Side-chain replacements in a nanobody against a bacterial SH3 domain-containing protein

Tryptophan is the most distinctive residue of this site, recurring among other aromatic rings and acidic glutamates. The target is an SH3 domain-containing protein from Pseudomonadota, possibly a single domain of it, and the binder is a nanobody.

Target sequence: MHYEVIQRHRSEYPAPITFSRGAPLFVGERYEGAEGWEDWYFCSTPGQREGWVPAQVFNMTAPGAGVAMEDYTARELDVEVGERLEGGRELGGWLWCSRTGGEAGWVPLDCLQEVSA

Starting nanobody sequence: EVQLVESGGGVVQPGGSLRLSCAASGFTISSKVMYWYRQAAGIERELIASIDKSGSTYYVKSVKGRFTISRDNSENTMYLQMNSLRAEDTGLYYCATAARTGNPFAPELHWGQGTLVTVSS

This is the structural model for those sequences.
């Protein structure tokens, strides 16, 4: 799907949680906020800052423990009004977007308008 | 206004014990997952233990069997009983809980000032 940026977005968090398939995870609190984000957990892994992680990317192996089933990053993409982006996975009101040069990251759906290719 | 205040740290010999306290205000501790972290000089904070809303506990390998997390809901206070202390346990100890920011990719924690534990002979 193709999108046009209708509102500027700047990432607020310079070192987001990032891990590879097979990484051990501590799996903590399930997100229960009013926004209704589906199945996000507060996780950590050695060498990374803590972060909310969607349950789709890991298996819980025991209380408080999990293993990454795919690569994941909470990296956001800095975007300007008028940019054209390729959209992929949607999670929690955010879209994984790719720029023509290959740079990718999460962008709020509120910043985007779907456009025909 | 969430506040967390750690106390009970001090100097202790190897093999000794300490009990840390984490007094919470601005929320009910049984309504959230609570964490203990520690930070040795020159390294990042590490998670060492947690207690969830149901009272189920998790410990990292290096403290399992020596440390016990608990809480007293009537005092809104969490505890960390630390036994068989080792030099490697020296550091600042923090209690924490997850903060909600509206952006899942920019997480924050609530935590206090920390309490210092020094294990030395």
């Amino acid at each position: 799907m193709h999108y046009e940026v209708i509102q500027r977005h700047r990432s607020e968090y310079p070192a987001p949680i990032t891990f590879s398939r097979g990484a051990p995870l501590f799996v903590g609190e399930r997100y229960e906020g009013a926004e209704g984000w589906e199945d996000w957990y507060f996780c950590s892994t050695p060498g990374q800052r803590e972060g909310w992680v969607p349950a789709q990317v890991f298996n819980m192996t025991a209380p408080g423990a999990g293993v990454a089933m795919e690569d994941y990053t909470a990296r956001e993409l800095d975007v300007e009004v008028g940019e054209r982006l390729e959209g992929g996975r949607e999670l929690g009101g955010w879209l994984w977007c790719s720029r023509t040069g290959g740079e990718a990251g999460w962008v709020p759906l509120d910043c985007l308008q779907e456009v025909s290719a | 206004e969430v506040q967390l205040v750690e106390s009970g740290g001090g100097v202790v010999q190897p093999g000794g014990s300490l009990r840390l306290s984490c007094a919470a205000s601005g929320f009910t501790i049984s309504s959230k997952v609570m964490y203990w972290y520690r930070q040795a000089a020159g390294i990042e904070r590490e998670l060492i233990a947690s207690i969830d809303k149901s009272g189920s506990t998790y410990y990292v390998k290096s403290v399992k069997g020596r440390f016990t997390i608990s809480r007293d809901n009537s005092e809104n206070t969490m505890y960390l009983q630390m036994n068989s202390l080792r030099a490697e346990d020296t550091g600042l100890y923090y209690c924490a809980t997850a903060a909600r920011t509206g952006n899942p990719f920019a997480p924050e924690l609530h935590w206090g000032q920390g309490t210092l534990v020094t294990v030395s002979s």

All structures here are computed, and the effect of each replacement is inferred from a predicted interface rather than measured. Numbering runs sequentially along each chain, not by an antibody scheme. Each variant is compared with its parent, the best design so far. Every replacement is in the binder, whose binding loops are CDR1, CDR2 and CDR3.

Val33 in CDR1 rests against target Glu29. What does Val33 to Glu do?

Result: The replacement is expected to hurt, and the parent stays. The variant cannot be placed reliably on the target, but repulsion between neighbouring carboxylates is a likely cause.

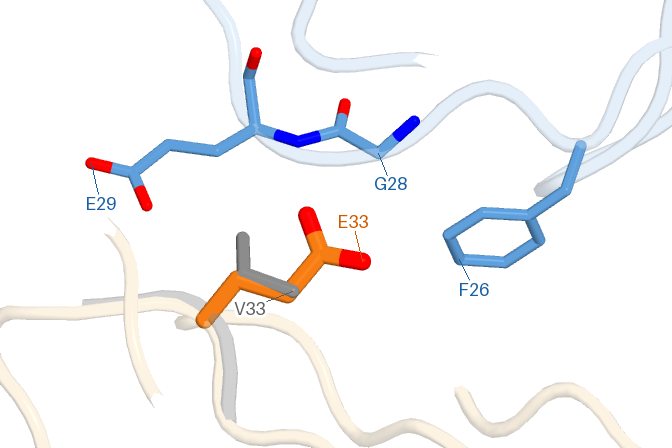
Val33 to Glu is laid onto the parent's pose, with the old side chain gray, the new one orange and target Phe26, Gly28 and Glu29 blue. Throughout, dashed lines are the polar contacts of just the one model drawn; a bond that most other predictions lack is treated as absent in the text.

Ser50 in CDR2 lies against the ring of target Phe26. How does Ser50 to Ile fare?

Result: Isoleucine is expected to hurt, so serine remains. No dependable model of the complex emerges. Although isoleucine often suits an aromatic neighbour, there may be too little room here.

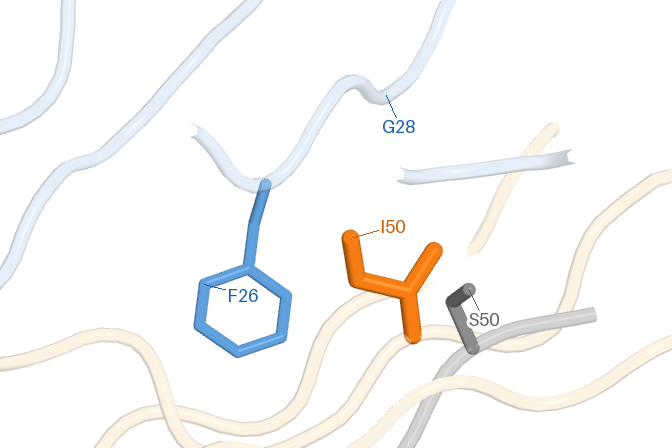
Ser50 to Ile is shown beside target Phe26 and Gly28.

Asn103 in CDR3 hydrogen bonds to target Glu76 and touches target Trp94. What follows from Asn103 to Leu?

Result: This is expected to hurt and is set aside. The binder's placement becomes uncertain. Leucine is similar in size, but its side chain cannot hydrogen bond, which probably matters beside a glutamate.

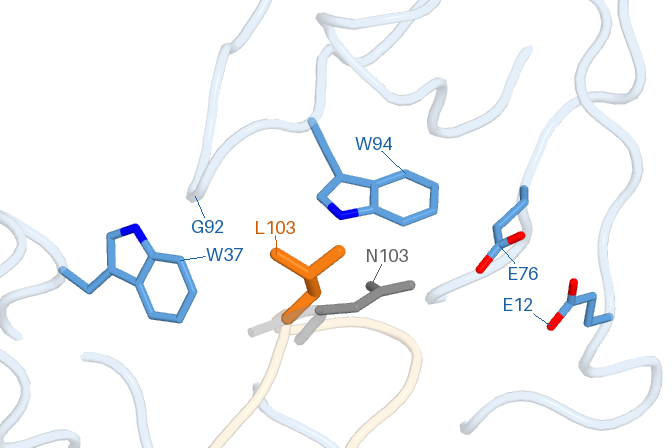
Asn103 to Leu appears among target Glu12, Trp37, Glu76 and Trp94.

Pro104 in CDR3 sits among target Trp37, Trp40 and Trp94. What is the effect of Pro104 to Leu?

Result: Leucine is expected to hurt, and the parent is kept. With no trustworthy arrangement of the two chains, contacts cannot explain why. Tryptophans generally welcome hydrocarbon, so leucine's particular shape may be the difficulty.

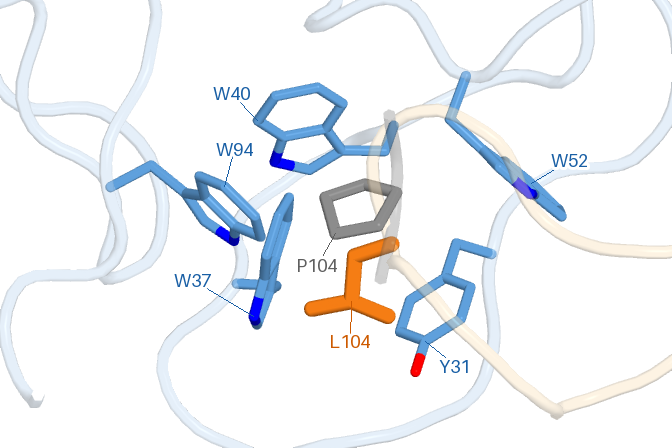
Pro104 to Leu is drawn with target Tyr31, Trp37, Trp40, Trp52 and Trp94.

Binder Asn103 still has its hydrogen bond to target Glu76 and its contact with target Trp94. How does Asn103 to Arg compare?

Result: Little difference is expected, and asparagine stays. Arginine touches target Trp94 and makes a backbone hydrogen bond with target Trp52. The binder shifts, giving up CDR1 contacts with target Glu29 and Phe26 while reaching target Gln48 and Glu50. These gains and losses may roughly cancel.

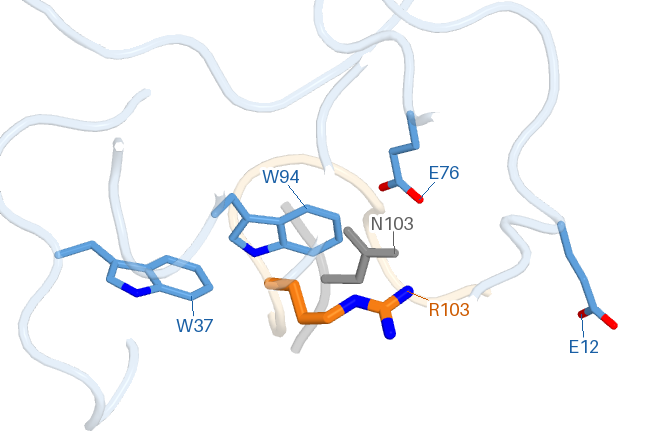
Asn103 to Arg is shown near target Glu12, Trp37, Glu76 and Trp94.

What happens with Pro104 to Ile, at the CDR3 position that meets target Trp37, Trp40 and Trp94?

Result: It is expected to help greatly, and this variant becomes the parent. Ile104 keeps target Trp37 and Trp40, leaves Trp94 and reaches Tyr31 and Trp52. Binder Tyr35 also gains a hydrogen bond to target Glu29. Since leucine fares poorly here, hydrophobicity alone is not the explanation. Isoleucine branches closer to the backbone, which probably fits this aromatic pocket better.

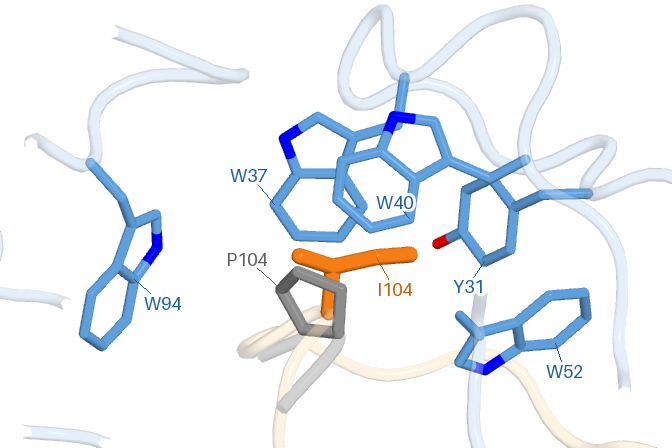
Pro104 to Ile appears among target Tyr31, Trp37, Trp40, Trp52 and Trp94.

Leu109, late in CDR3, leans on target Phe42. What does Leu109 to Val do to this parent?

Result: The shorter side chain is expected to hurt and is not adopted. Valine still meets target Phe42, but binder Tyr35 loses a hydrogen bond to target Glu29, and binder Ile104 parts from target Tyr31. The cost seems to lie in how this parent settles across the site.

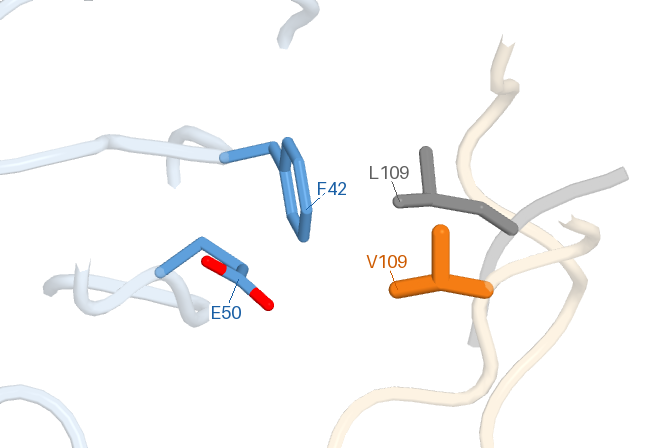
Leu109 to Val is shown with target Phe42 and Glu50.

Binder Ser50 continues to touch target Phe26. How does Ser50 to Ile fare with Ile104 in place?

Result: Once more it is expected to hurt, and serine stays. Isoleucine only grazes target Phe26, and binder Tyr35 and Tyr58 both lose that ring. New contacts, including binder Val60 with the same ring, do not appear to compensate. The extra bulk probably disturbs the aromatic packing around it.

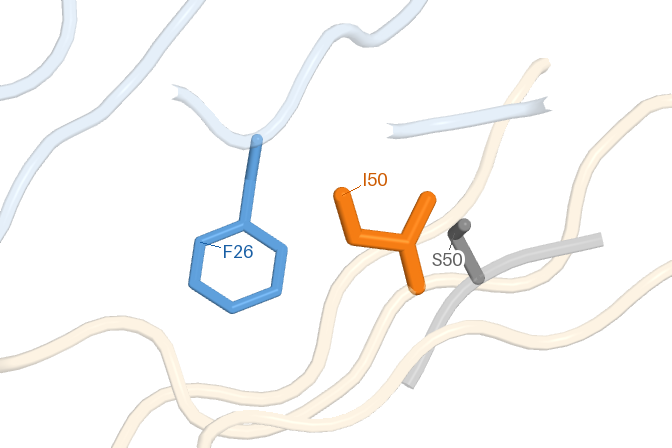
Ser50 to Ile is drawn next to target Phe26.

Tyr58 in CDR2 lies against target Phe26 and Gly64. What comes of Tyr58 to Asn?

Result: It is expected neither to help nor to hurt, so the parent stands. Asparagine keeps the contact with target Phe26 and hydrogen bonds to the backbone of target Pro63, while binder Tyr35 slips off Phe26. The polar contact may offset the lost packing.

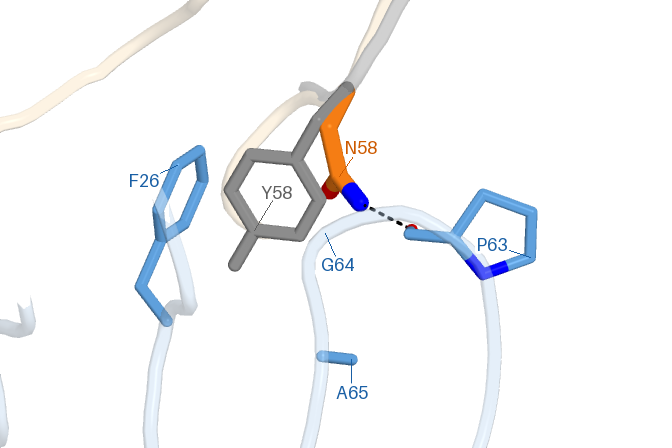
Tyr58 to Asn appears beside target Phe26, Pro63, Gly64 and Ala65.

Lys32 in CDR1 forms a salt bridge with target Glu29. What is the effect of Lys32 to Arg?

Result: Arginine is expected to hurt badly, and lysine is retained. Arg32 finds no stable partner, and target Glu29 pairs with binder Arg100 instead. Binder Tyr35 loses a hydrogen bond to that glutamate, and binder Ile104 loses target Tyr31. The charge is unchanged, so the bridge probably depends on lysine's reach and compact tip.

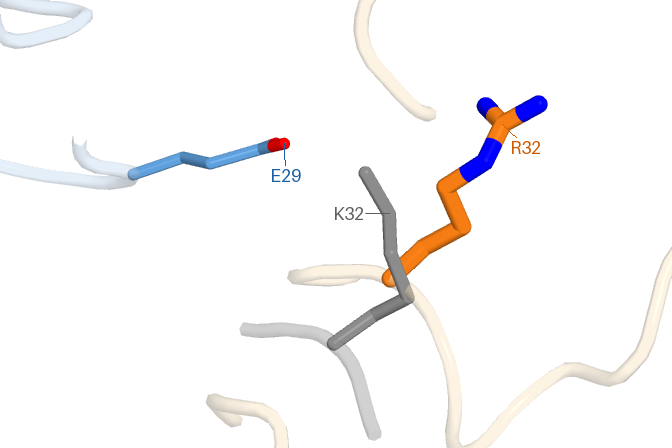
Lys32 to Arg is shown with target Glu29.

Ala98 in CDR3 nestles against target Phe42 and Trp52. How does Ala98 to Val compare?

Result: This variant is dropped, as valine is expected to hurt. It keeps both rings and adds target Glu29, and binder Pro107 gains contacts too. However, binder Ser50, Arg100 and Asn103 lose their packing against target Phe26, Gly33 and Trp94, respectively. A larger side chain may act as a wedge, loosening the interface elsewhere.

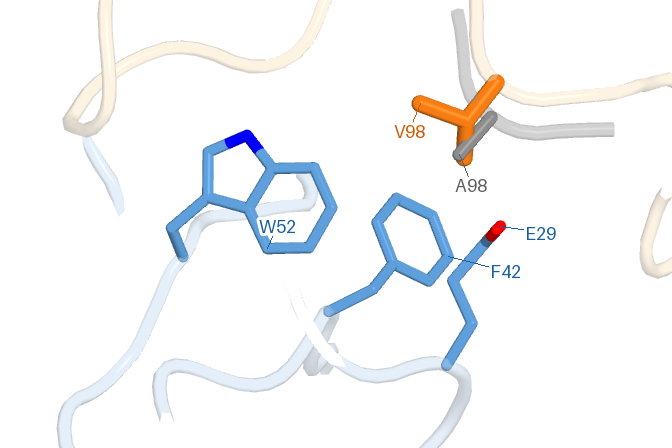
Ala98 to Val is drawn against target Glu29, Phe42 and Trp52.

Arg100 in CDR3 touches target Gly33 and forms a salt bridge with target Glu35. What follows from Arg100 to Pro?

Result: Proline is expected to help, and it joins Ile104 in the new parent. The salt bridge is gone and Pro100 merely brushes target Tyr31, so the contacts do not explain the gain. Proline restricts the backbone and may hold CDR3 in a suitable shape.

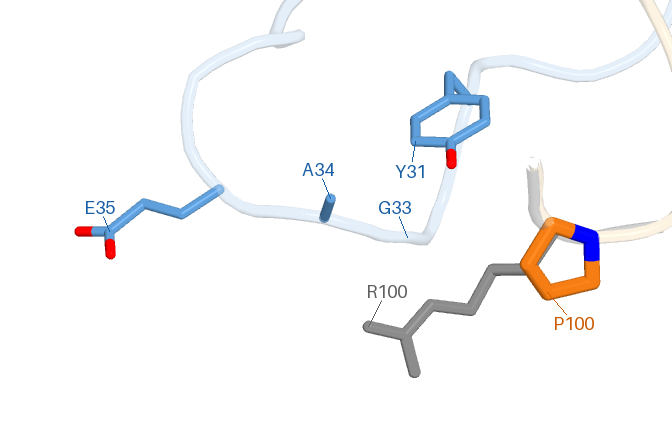
Arg100 to Pro appears near target Tyr31, Gly33, Ala34 and Glu35.

In this parent, binder Leu109 contacts target Phe42 and Glu50. What does Leu109 to Val do now?

Result: This time valine is expected to help, and it is carried forward. Val109 keeps target Phe42, while binder Trp111 takes up target Glu50. Binder Tyr37 gains a hydrogen bond to target Ser44, and binder Pro100 settles against target Gly33. The two parents given this replacement differ only at position 100, suggesting that proline changes how the loop accommodates a shorter side chain.

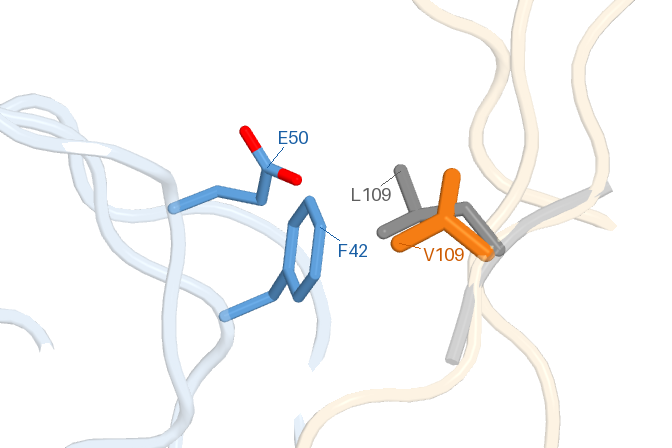
Leu109 to Val is drawn beside target Phe42 and Glu50.

Gly102 in CDR3 makes only glancing contact with target Glu35 and Trp37. What comes of Gly102 to Ser?

Result: No appreciable change is expected, and glycine stays. Serine just skims target Trp37, so it probably adds little and obstructs little.

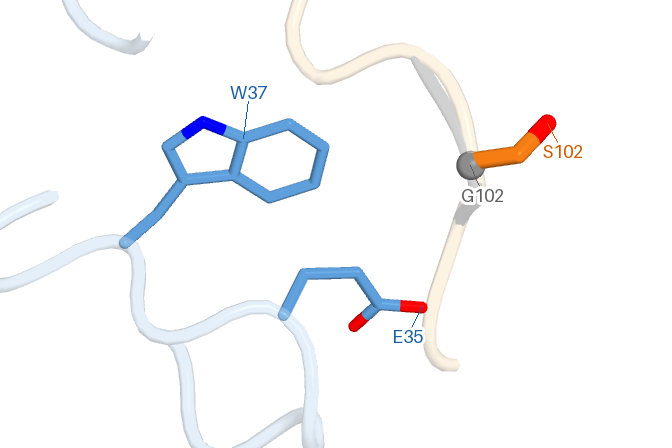
Gly102 to Ser is shown near target Glu35 and Trp37.

Binder Ala98 remains against target Phe42 and Trp52. How does Ala98 to Ile fare?

Result: It is expected to hurt severely, leaving the parent in place. Like valine, isoleucine keeps both rings and reaches target Glu29. Yet binder Tyr37 loses its hydrogen bond to target Ser44, binder Glu44 its salt bridge to target Arg49, and binder Pro100 its contact with target Gly33. Both larger residues point to a space best suited to a small side chain.

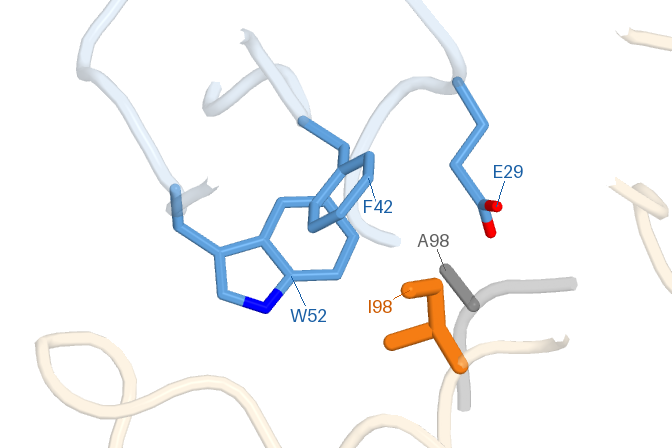
Ala98 to Ile appears with target Glu29, Phe42 and Trp52.

Binder Ile104 is surrounded by target Tyr31, Trp37, Trp40 and Trp52. What does Ile104 to Pro do alongside Pro100 and Val109?

Result: Restoring proline is expected to hurt greatly, so isoleucine stays. Proline returns to target Trp37, Trp40 and Trp94 without reaching Tyr31 or Trp52, and binder Tyr37, Pro100 and Thr101 lose contacts as well. Filling the pocket appears to matter in this parent too.

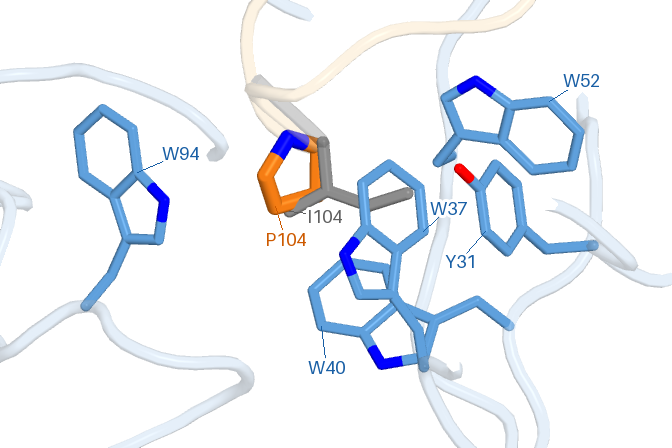
Ile104 to Pro is shown among target Tyr31, Trp37, Trp40, Trp52 and Trp94.

Thr101 in CDR3 lies against target Tyr31 and shares a backbone hydrogen bond with it. What is the effect of Thr101 to Tyr?

Result: Tyrosine is expected to hurt a great deal and is not kept. The prediction settles on no reliable complex. A large ring may crowd a place where the loop runs close to the target.

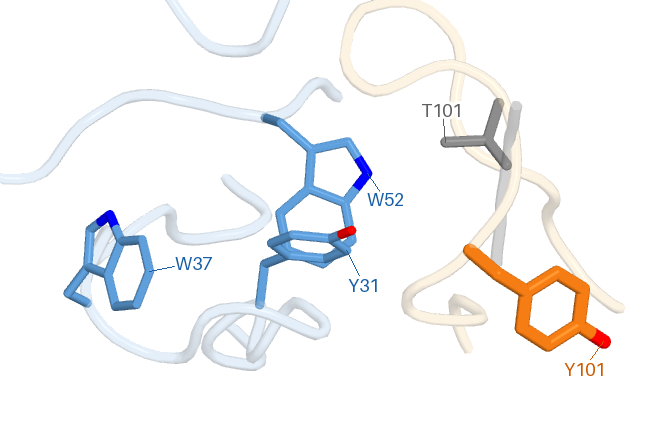
Thr101 to Tyr is drawn with target Tyr31, Trp37 and Trp52.

Pro107 in CDR3 rests on target Tyr13 and Gly51. What happens with Pro107 to Asn?

Result: The parent is retained, because asparagine is expected to hurt sharply. It trades proline's packing for hydrogen bonds to the backbone of target Ala15 and Glu50. Binder Tyr37 switches from target Ser44 to Glu50, and binder Glu44 loses its salt bridge with target Arg49, although binder Arg45 also escapes that like charge. The new bonds probably cannot make up for proline's rigidity and its fit against an aromatic ring.

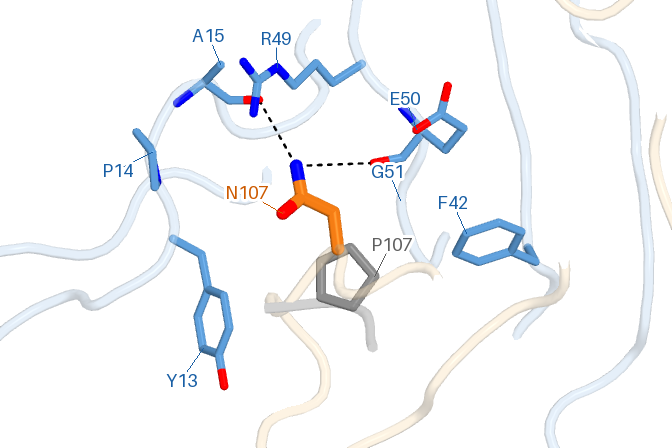
Pro107 to Asn appears near target Tyr13, Ala15, Phe42, Arg49, Glu50 and Gly51.

The best design overall combines Pro104 to Ile, Arg100 to Pro and Leu109 to Val. It ranks far above the start, and its interface is predicted with confidence.

Final nanobody sequence: EVQLVESGGGVVQPGGSLRLSCAASGFTISSKVMYWYRQAAGIERELIASIDKSGSTYYVKSVKGRFTISRDNSENTMYLQMNSLRAEDTGLYYCATAAPTGNIFAPEVHWGQGTLVTVSS

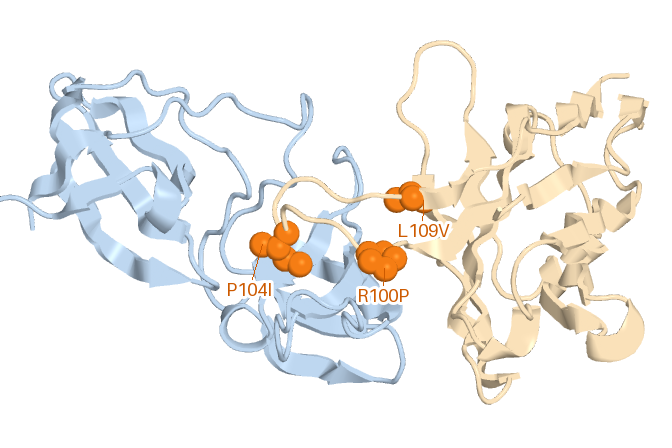
The whole final complex is shown with the target pale blue, the binder pale orange and the side chains that differ from the start as orange spheres.

Against this target, the predictions favor a CDR3 that fits closely among the aromatic rings. Binder position 104 does best with isoleucine, which meets target Tyr31, Trp37, Trp40 and Trp52. Beside it, binder Phe105, never varied, lies against target Trp40, Trp94 and Trp106. The loop also prefers a small alanine at 98, threonine at 101, a polar side chain at 103 and proline at 107. Proline is favored at 100, and valine at 109 only once that proline is present.

Outside CDR3, the predictions favor binder Lys32 and an uncharged Val33 at target Glu29, with binder Tyr35 hydrogen bonding to it, and a small Ser50 beside target Phe26. Binder positions 58 and 102 tolerate the polar replacements tried. The computed results argue against glutamate at binder position 33, arginine at 32, leucine at 103 or 104, and added bulk at 50, 98 or 101. They also caution against judging a replacement by its own new contacts, since these can come at the expense of the rest of the interface.